# Fitting a nanobody to NADH-cytochrome b5 reductase 3

A surface that mixes charged and oily groups asks two things of a binder: it must cover the nonpolar patches, and it must leave nearby charges with water or a partner. This site on NADH-cytochrome b5 reductase 3 is such a surface, with acidic and basic side chains scattered among aromatic rings and prolines.

Target sequence: MQRLPAAVLSGLGEFAIRPEKKAEPVTKKVKYVGMIAGGTGITPMLQIIRAIIKDKDDPTICQLLFANQTEKDILLRSELEEIQVQNPSRFKCWYTLDRAPENWDYSEGFVNQEMIRDHLPPPQNDVLILMCGPPPMIQYACIPNLDKLGYTKDMRFSF

Starting nanobody: QVQLQESGGGLVQPGGSLRLSCAASGRTSSGHAMGWFRQAPGKGREFVASILRPLSITDYTDSVKGRFTISRDNAKNTMYLQMNNLKPEDTATYYCARNRRYFSFPSEEYVDHWGQGTQVTVSS

Predicted starting complex, target first:
Amino acid sequence: MQRLPAAVLSGLGEFAIRPEKKAEPVTKKVKYVGMIAGGTGITPMLQIIRAIIKDKDDPTICQLLFANQTEKDILLRSELEEIQVQNPSRFKCWYTLDRAPENWDYSEGFVNQEMIRDHLPPPQNDVLILMCGPPPMIQYACIPNLDKLGYTKDMRFSF
Amino acid sequence: QVQLQESGGGLVQPGGSLRLSCAASGRTSSGHAMGWFRQAPGKGREFVASILRPLSITDYTDSVKGRFTISRDNAKNTMYLQMNNLKPEDTATYYCARNRRYFSFPSEEYVDHWGQGTQVTVSS
């Protein structure tokens, strides 16, 4: 079987990343992990968040931008908010909805440059941006805006 | 065009209390974190407390935990710092701060707006 692209947390801010099919994994050590998730794409993100938070020696800081269609579609919201409340120096979560309810406190609309700039780590050598969600979100919203903001290919990975 | 205006500073005896206010005006955007820093004479500026929207998640430097309480009134666009059991080492200029990057407190690295400061003096 051919090896697929992957990003696996090895601990203490180290990720083993296979950036392309059949490529050998490379290790990247980071201080900050930015995450852009859409819908069920939250699943691999939360696995990584849980692993980082449970390890008291892991200083990695996670910032999540979570896109959904409506408020009712936000999977695992209670757990995400509990983690943020209990670990405010290590994890923060921001939401954007296609159709926000009245008096919505977070963002509305597709992932854009402002949302990434304000809610994810800035582009620098110790940052990794993880993306998981609908291909149109990644291809038309995430990648173009990451490019404009100066994130190089080695700073990002799409699941 | 964001302006931050502090008030509530003053002279107080050890053990006393003060309540600082920070009113924000001008253009704002959702998601900003608000907080307080302080600077004593001859020292660097240090983080005191922060509050995040919308969950009102708070954080405090260790030396003020249990004595200071940060809160906000979103309708008035105003943040408060209730300071109880004040000590001489709390003497400083207190600055209201807004952080454009939601995550970045307690670091001042991404503070995009500062107030003018309000003096708190605790005289023994």
């Amino acid at each position: 079987m051919q090896r697929l692209p992957a990003a696996v947390l090895s601990g203490l801010g180290e990720f083993a990343i296979r950036p392309e099919k059949k490529a050998e994994p490379v290790t990247k050590k980071v201080k900050y992990v930015g995450m852009i998730a859409g819908g069920t794409g939250i699943t691999p993100m939360l696995q990584i968040i849980r692993a980082i938070i449970k390890d008291k020696d892991d200083p990695t800081i996670c910032q999540l931008l979570f896109a959904n269609q409506t408020e009712k579609d936000i999977l695992l919201r209670s757990e995400l908010e509990e983690i943020q409340v209990q670990n405010p120096s290590r994890f923060k979560c921001w939401y954007t909805l296609d159709r926000a309810p009245e008096n919505w406190d977070y963002s509305e609309g597709f992932v854009n440059q402002e949302m990434i700039r304000d809610h994810l780590p800035p582009p620098q050598n110790d940052v990794l941006i993880l993306m998981c969600g609908p291909p149109p979100m990644i291809q038309y919203a995430c990648i173009p805006n990451l490019d404009k903001l100066g994130y190089t290919k080695d700073m990002r990975f799409s699941f | 065009q964001v302006q931050l205006q502090e008030s509530g500073g003053g002279l107080v005896q050890p053990g006393g209390s003060l309540r600082l206010s920070c009113a924000a005006s001008g253009r704002t955007s959702s998601g900003h974190a608000m907080g307080w820093f302080r600077q004593a004479p001859g020292k660097g500026r240090e983080f005191v407390a922060s509050i995040l929207r919308p969950l009102s998640i708070t954080d405090y430097t260790d030396s003020v935990k249990g004595r200071f309480t940060i809160s906000r009134d979103n309708a008035k666009n105003t943040m408060y710092l209730q300071m109880n059991n004040l000590k001489p080492e709390d003497t400083a200029t207190y600055y209201c701060a807004r952080n454009r990057r939601y995550f970045s407190f307690p670091s001042e690295e991404y503070v995009d707006h500062w107030g003018q400061g309000t003096q708190v003096t605790v005289s023994s």

Residues are numbered sequentially along each chain, not by an antibody scheme. Every structure here, and every gain, loss or tie, is a computed estimate rather than a measurement.

The starting nanobody uses two of its binding loops, CDR2 and CDR3. In CDR2, L52 meets the target's K92, while L55 and I57 lie along the target's E81 to P88 stretch. In CDR3, R100 forms a salt bridge with target D118, and Y102 and F103 rest against target K92. Each mutant is built from the running best and compared with it.

## 1. R53S

R53S, in CDR2, scores level with the starting design, which remains the running best. The arginine only grazes target W94, and serine finds no lasting partner, so there seems to be little at stake here in this pose.

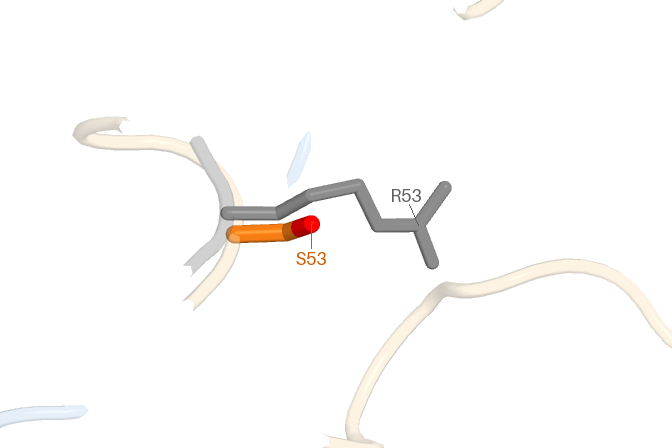
R53S, with the old side chain gray and the new one orange; target residues, blue in close-ups, are too distant to appear here. Each close-up shows one of several predicted models, with close polar atoms joined by dashes; the text goes by what most predictions agree on, which may be fewer bonds.

## 2. L55V and Y110G

Pairing L55V in CDR2 with Y110G in CDR3 brings a predicted loss. L55 originally rests on target E81, and Y110 brushes target P122. Both replacements remove bulk, but the mutant cannot be placed reliably on the target, and neither mutation can be blamed separately.

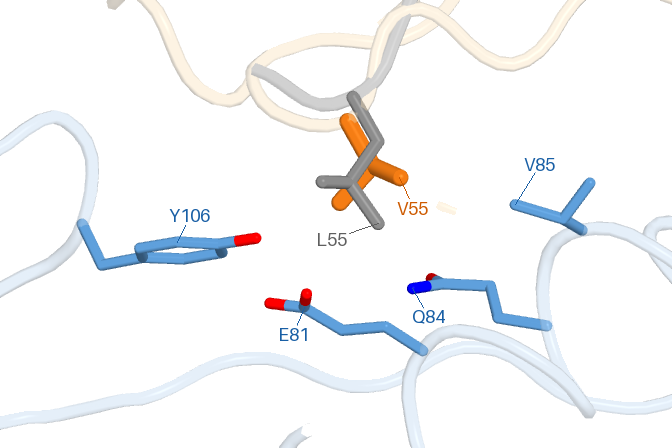
L55V with target E81, Q84, V85 and Y106.

## 3. S30A

S30A, in CDR1, makes no appreciable difference and is not kept. The serine has only glancing contact with target W94, D105 and Y106, suggesting that its hydroxyl matters little. The mutant's pose is too uncertain to show what alanine does.

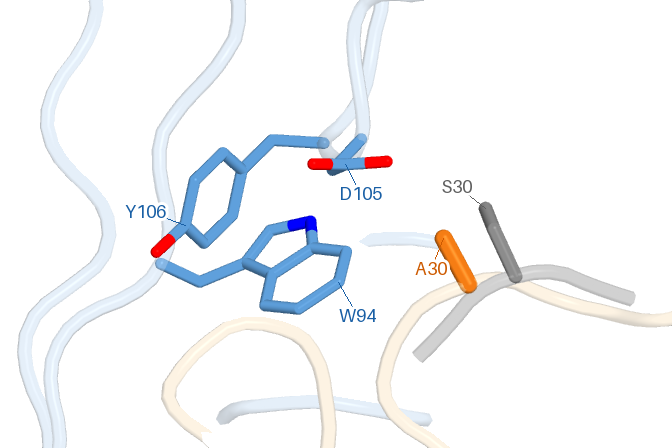
S30A with target W94, D105 and Y106.

## 4. S29V and Y102V

With S29V in CDR1 and Y102V in CDR3, the design scores below the running best. S29 has no regular partner. Y102, however, lies against target K92 and W94 and hydrogen-bonds to target Q84 and, backbone to backbone, D118. Losing the tyrosine's ring and hydroxyl is the likelier cause, although the mutations come together and leave no trustworthy pose.

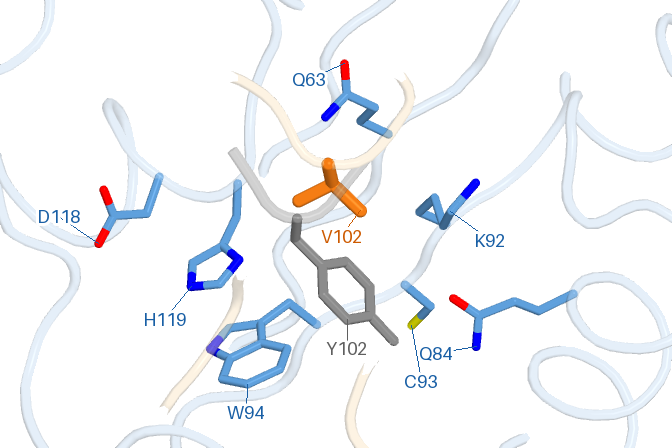
Y102V with target residues including Q84, K92, W94 and D118.

## 5. L52F and N99L

L52F in CDR2 and N99L in CDR3 produce a large predicted gain, and both are carried forward. Where leucine met target K92, phenylalanine lies against target W94 and Y106, aromatic neighbors well suited to a broad, flat ring.

The pose also shifts. Binder G31 gains a backbone hydrogen bond with target D105, and binder L55 extends its contact to target Q84 and V85. Some CDR3 contacts disappear, including Y102's hydrogen bond to target Q84. Position 99 has no persistent target contact before or after, so F52 is the more obvious explanation, but L99 could help by shaping its loop.

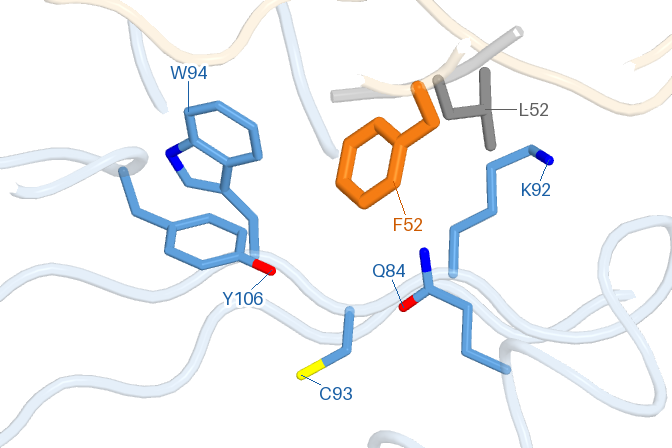
L52F with target residues including K92, W94 and Y106.

## 6. S104A

The CDR3 mutation S104A roughly ties with the running best and is set aside. Serine skims target I61, S89 and K92, while alanine skims only K92. The hydroxyl appears dispensable.

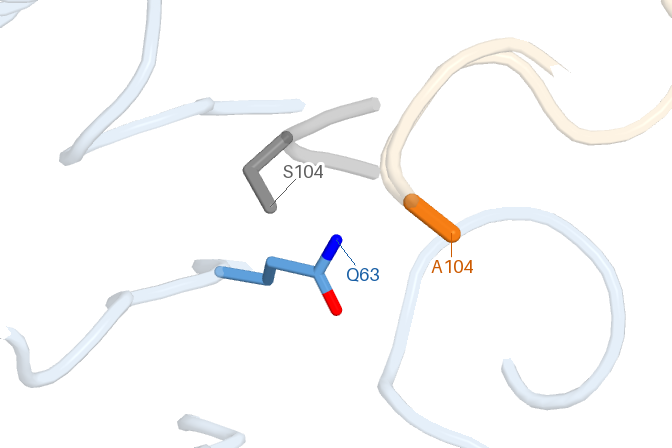
S104A near target Q63, with the old binder laid onto the new pose.

## 7. H32S and F52I

When H32S in CDR1 joins F52I in CDR2, the modelled interface deteriorates sharply. Binder H32 only brushes target W94 and D118, whereas F52 sits against target W94 and Y106. Branched isoleucine may be a poor substitute for a flat ring, but with a second mutation and no dependable pose, that remains an inference.

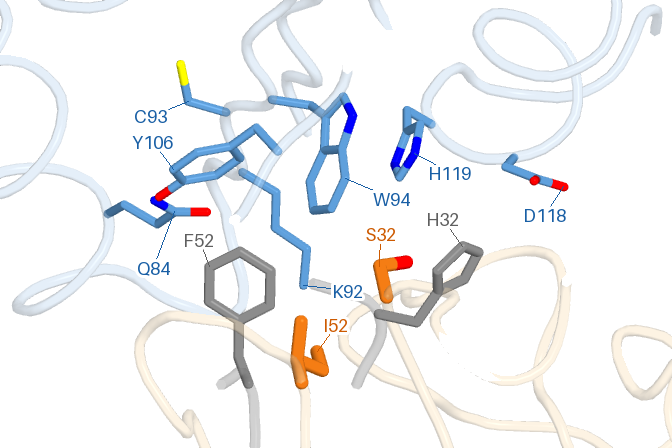
F52I and H32S with target residues including W94, Y106 and D118.

## 8. L55I

L55I, in CDR2, scores far below the running best. Leucine reaches target E81, Q84 and V85, while isoleucine loses V85. The two side chains are isomers, so shape is the probable issue: isoleucine branches closer to the backbone and may fit this helix less well.

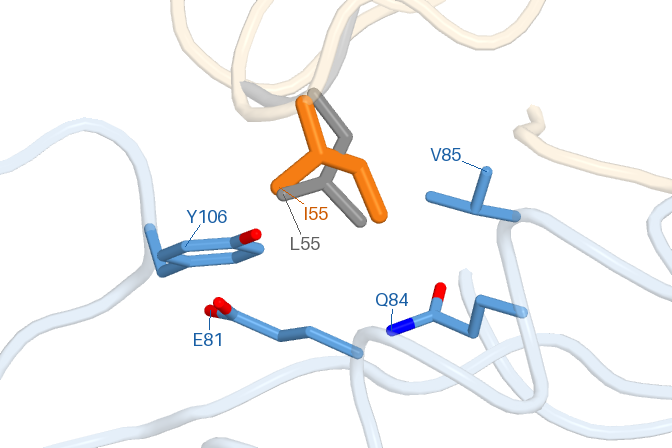
L55I with target E81, Q84, V85 and Y106.

## 9. L55F and S104T

Combining L55F in CDR2 with S104T in CDR3 gives a large predicted loss. No reliable pose emerges. Phenylalanine may be too bulky for leucine's place against target E81, Q84 and V85, though threonine's extra methyl, at a position near target K92, could also contribute.

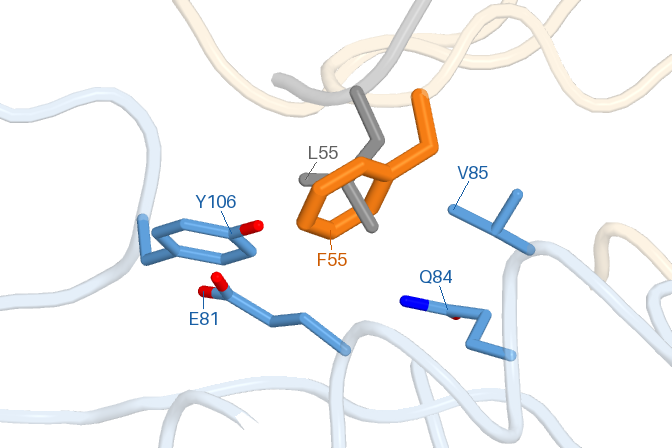
L55F with target E81, Q84, V85 and Y106.

## 10. I57T and F103L

With I57T in CDR2 and F103L in CDR3, the modelled interface deteriorates. The more polar threonine keeps target V85 but loses Q84 and P88. The smaller leucine keeps target Q63 but loses P121 and P122, whose rings make good partners for an aromatic face. Binder L55 also slips off target V85. Reduced nonpolar contact in either loop could explain the result.

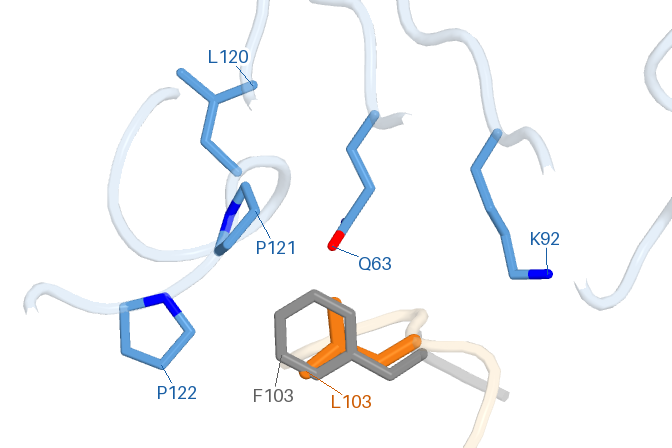
F103L with target Q63, K92, L120, P121 and P122.

## 11. D59E and S104A

D59E in CDR2, together with S104A in CDR3, scores above the running best and replaces it. Aspartate had no stable partner. Glutamate, one methylene longer, reaches target P88 and forms a salt bridge with target K92. The backbone of binder A104 also hydrogen-bonds to that lysine, and binder F103 picks up target Y32.

Because S104A alone was neutral on the same background, the gain probably comes from D59E, either independently or in cooperation with the alanine.

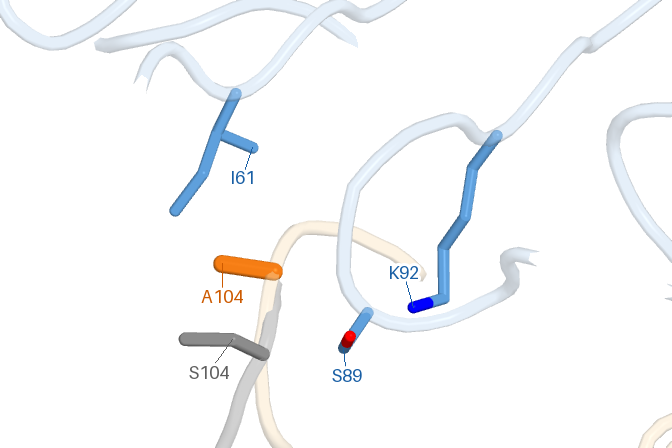
S104A with target I61, S89 and K92.

## 12. S29R

S29R, in CDR1, leaves the prediction essentially unchanged and is not adopted. Serine lightly touches target D105, but arginine makes no lasting contact despite its complementary charge. Binder R53 also loses a salt bridge with target D105, at no evident net cost.

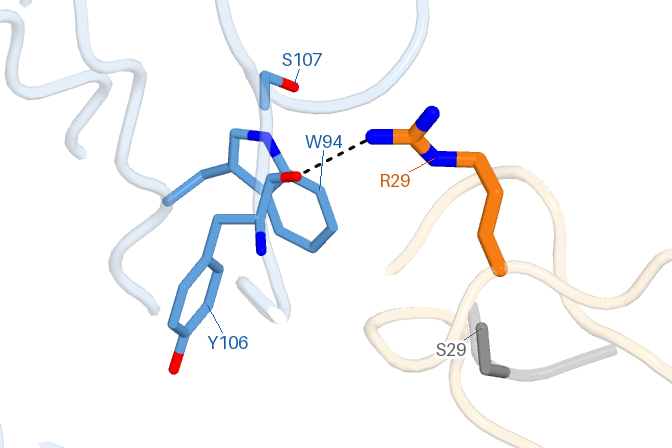
S29R with target W94, Y106 and S107, the old binder laid onto the new pose.

## 13. I57V

The modelled interface improves with I57V in CDR2, making this mutant the running best. Valine gives up target Q84 but retains V85 and P88, and unlike the earlier threonine it is wholly nonpolar. Elsewhere, binder R100 gains a salt bridge with target E114. Trimming one carbon may let the nanobody settle more favorably.

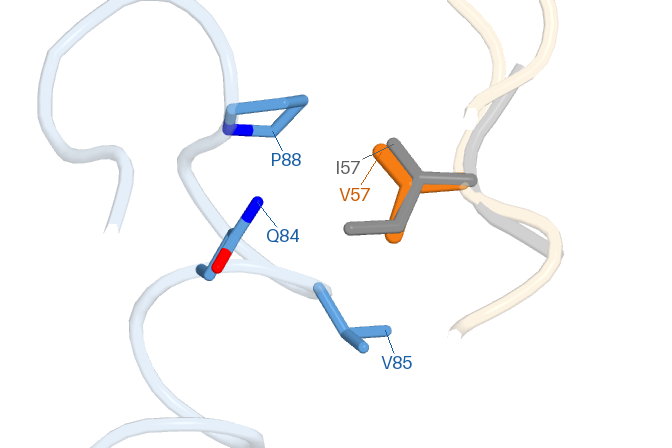
I57V with target Q84, V85 and P88.

## 14. F52T and T58I

F52T and T58I, both in CDR2, bring a steep predicted loss. Position 58 grazes target P88 either way, but T52 abandons target W94 and Y106. The salt bridges from binder E59 to target K92 and from binder R100 to target E114 also vanish. As in mutant 7, the missing ring is the main suspect, although neither mutant isolates it.

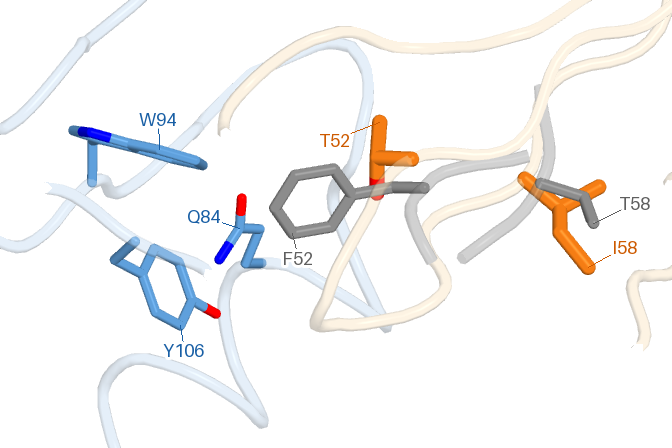
F52T and T58I with target Q84, W94 and Y106.

## 15. A104E

A104E, in CDR3, scores far below the running best. Yet glutamate keeps the backbone hydrogen bond to target K92 and adds a salt bridge with target K31, a hydrogen bond to target Y32, and packing against Y32 and I61.

These local contacts do not explain the loss. Stripping water from the new charge may cost more than they repay. Changes elsewhere may matter too: binder R100 loses its bridge to target E114, and binder F103 leaves target L120.

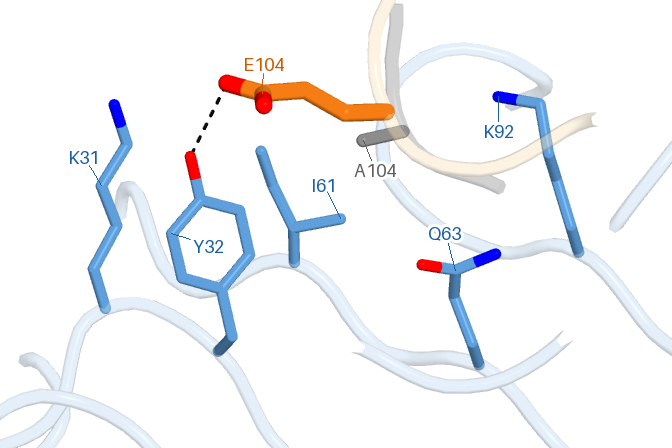
A104E with target K31, Y32, I61, Q63 and K92.

## What this target wants

The overall best is mutant 13, which carries L52F, I57V, D59E, N99L and S104A. It scores far above the start and has a confidently predicted interface.

Final nanobody: QVQLQESGGGLVQPGGSLRLSCAASGRTSSGHAMGWFRQAPGKGREFVASIFRPLSVTEYTDSVKGRFTISRDNAKNTMYLQMNNLKPEDTATYYCARLRRYFAFPSEEYVDHWGQGTQVTVSS

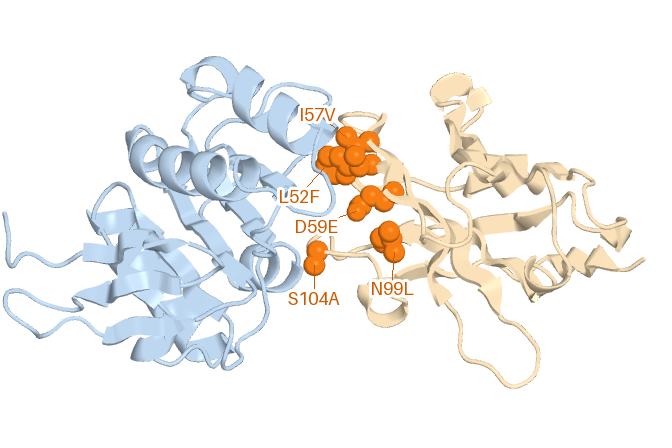
The final complex, with the target pale blue, the binder pale orange and side chains that differ from the start as orange spheres.

In the binder's CDR2, the predictions favor an aromatic ring at 52 against target W94 and Y106, leucine at 55 along the target helix, and a compact nonpolar valine at 57 against target V85 and P88. At binder position 59, they favor an acid long enough to reach target K92.

In CDR3, the favored design keeps R100 paired with target E114 and D118, Y102 against target K92, and F103 over target Q63 and H119 to P122. Binder position 104 stays small and uncharged.

The predictions argue against reshaping the binder's L55 or putting glutamate at 104, however attractive its contacts look. Less directly, since the evidence comes from paired mutations, they also discourage removing the rings at 52, 102 and 103.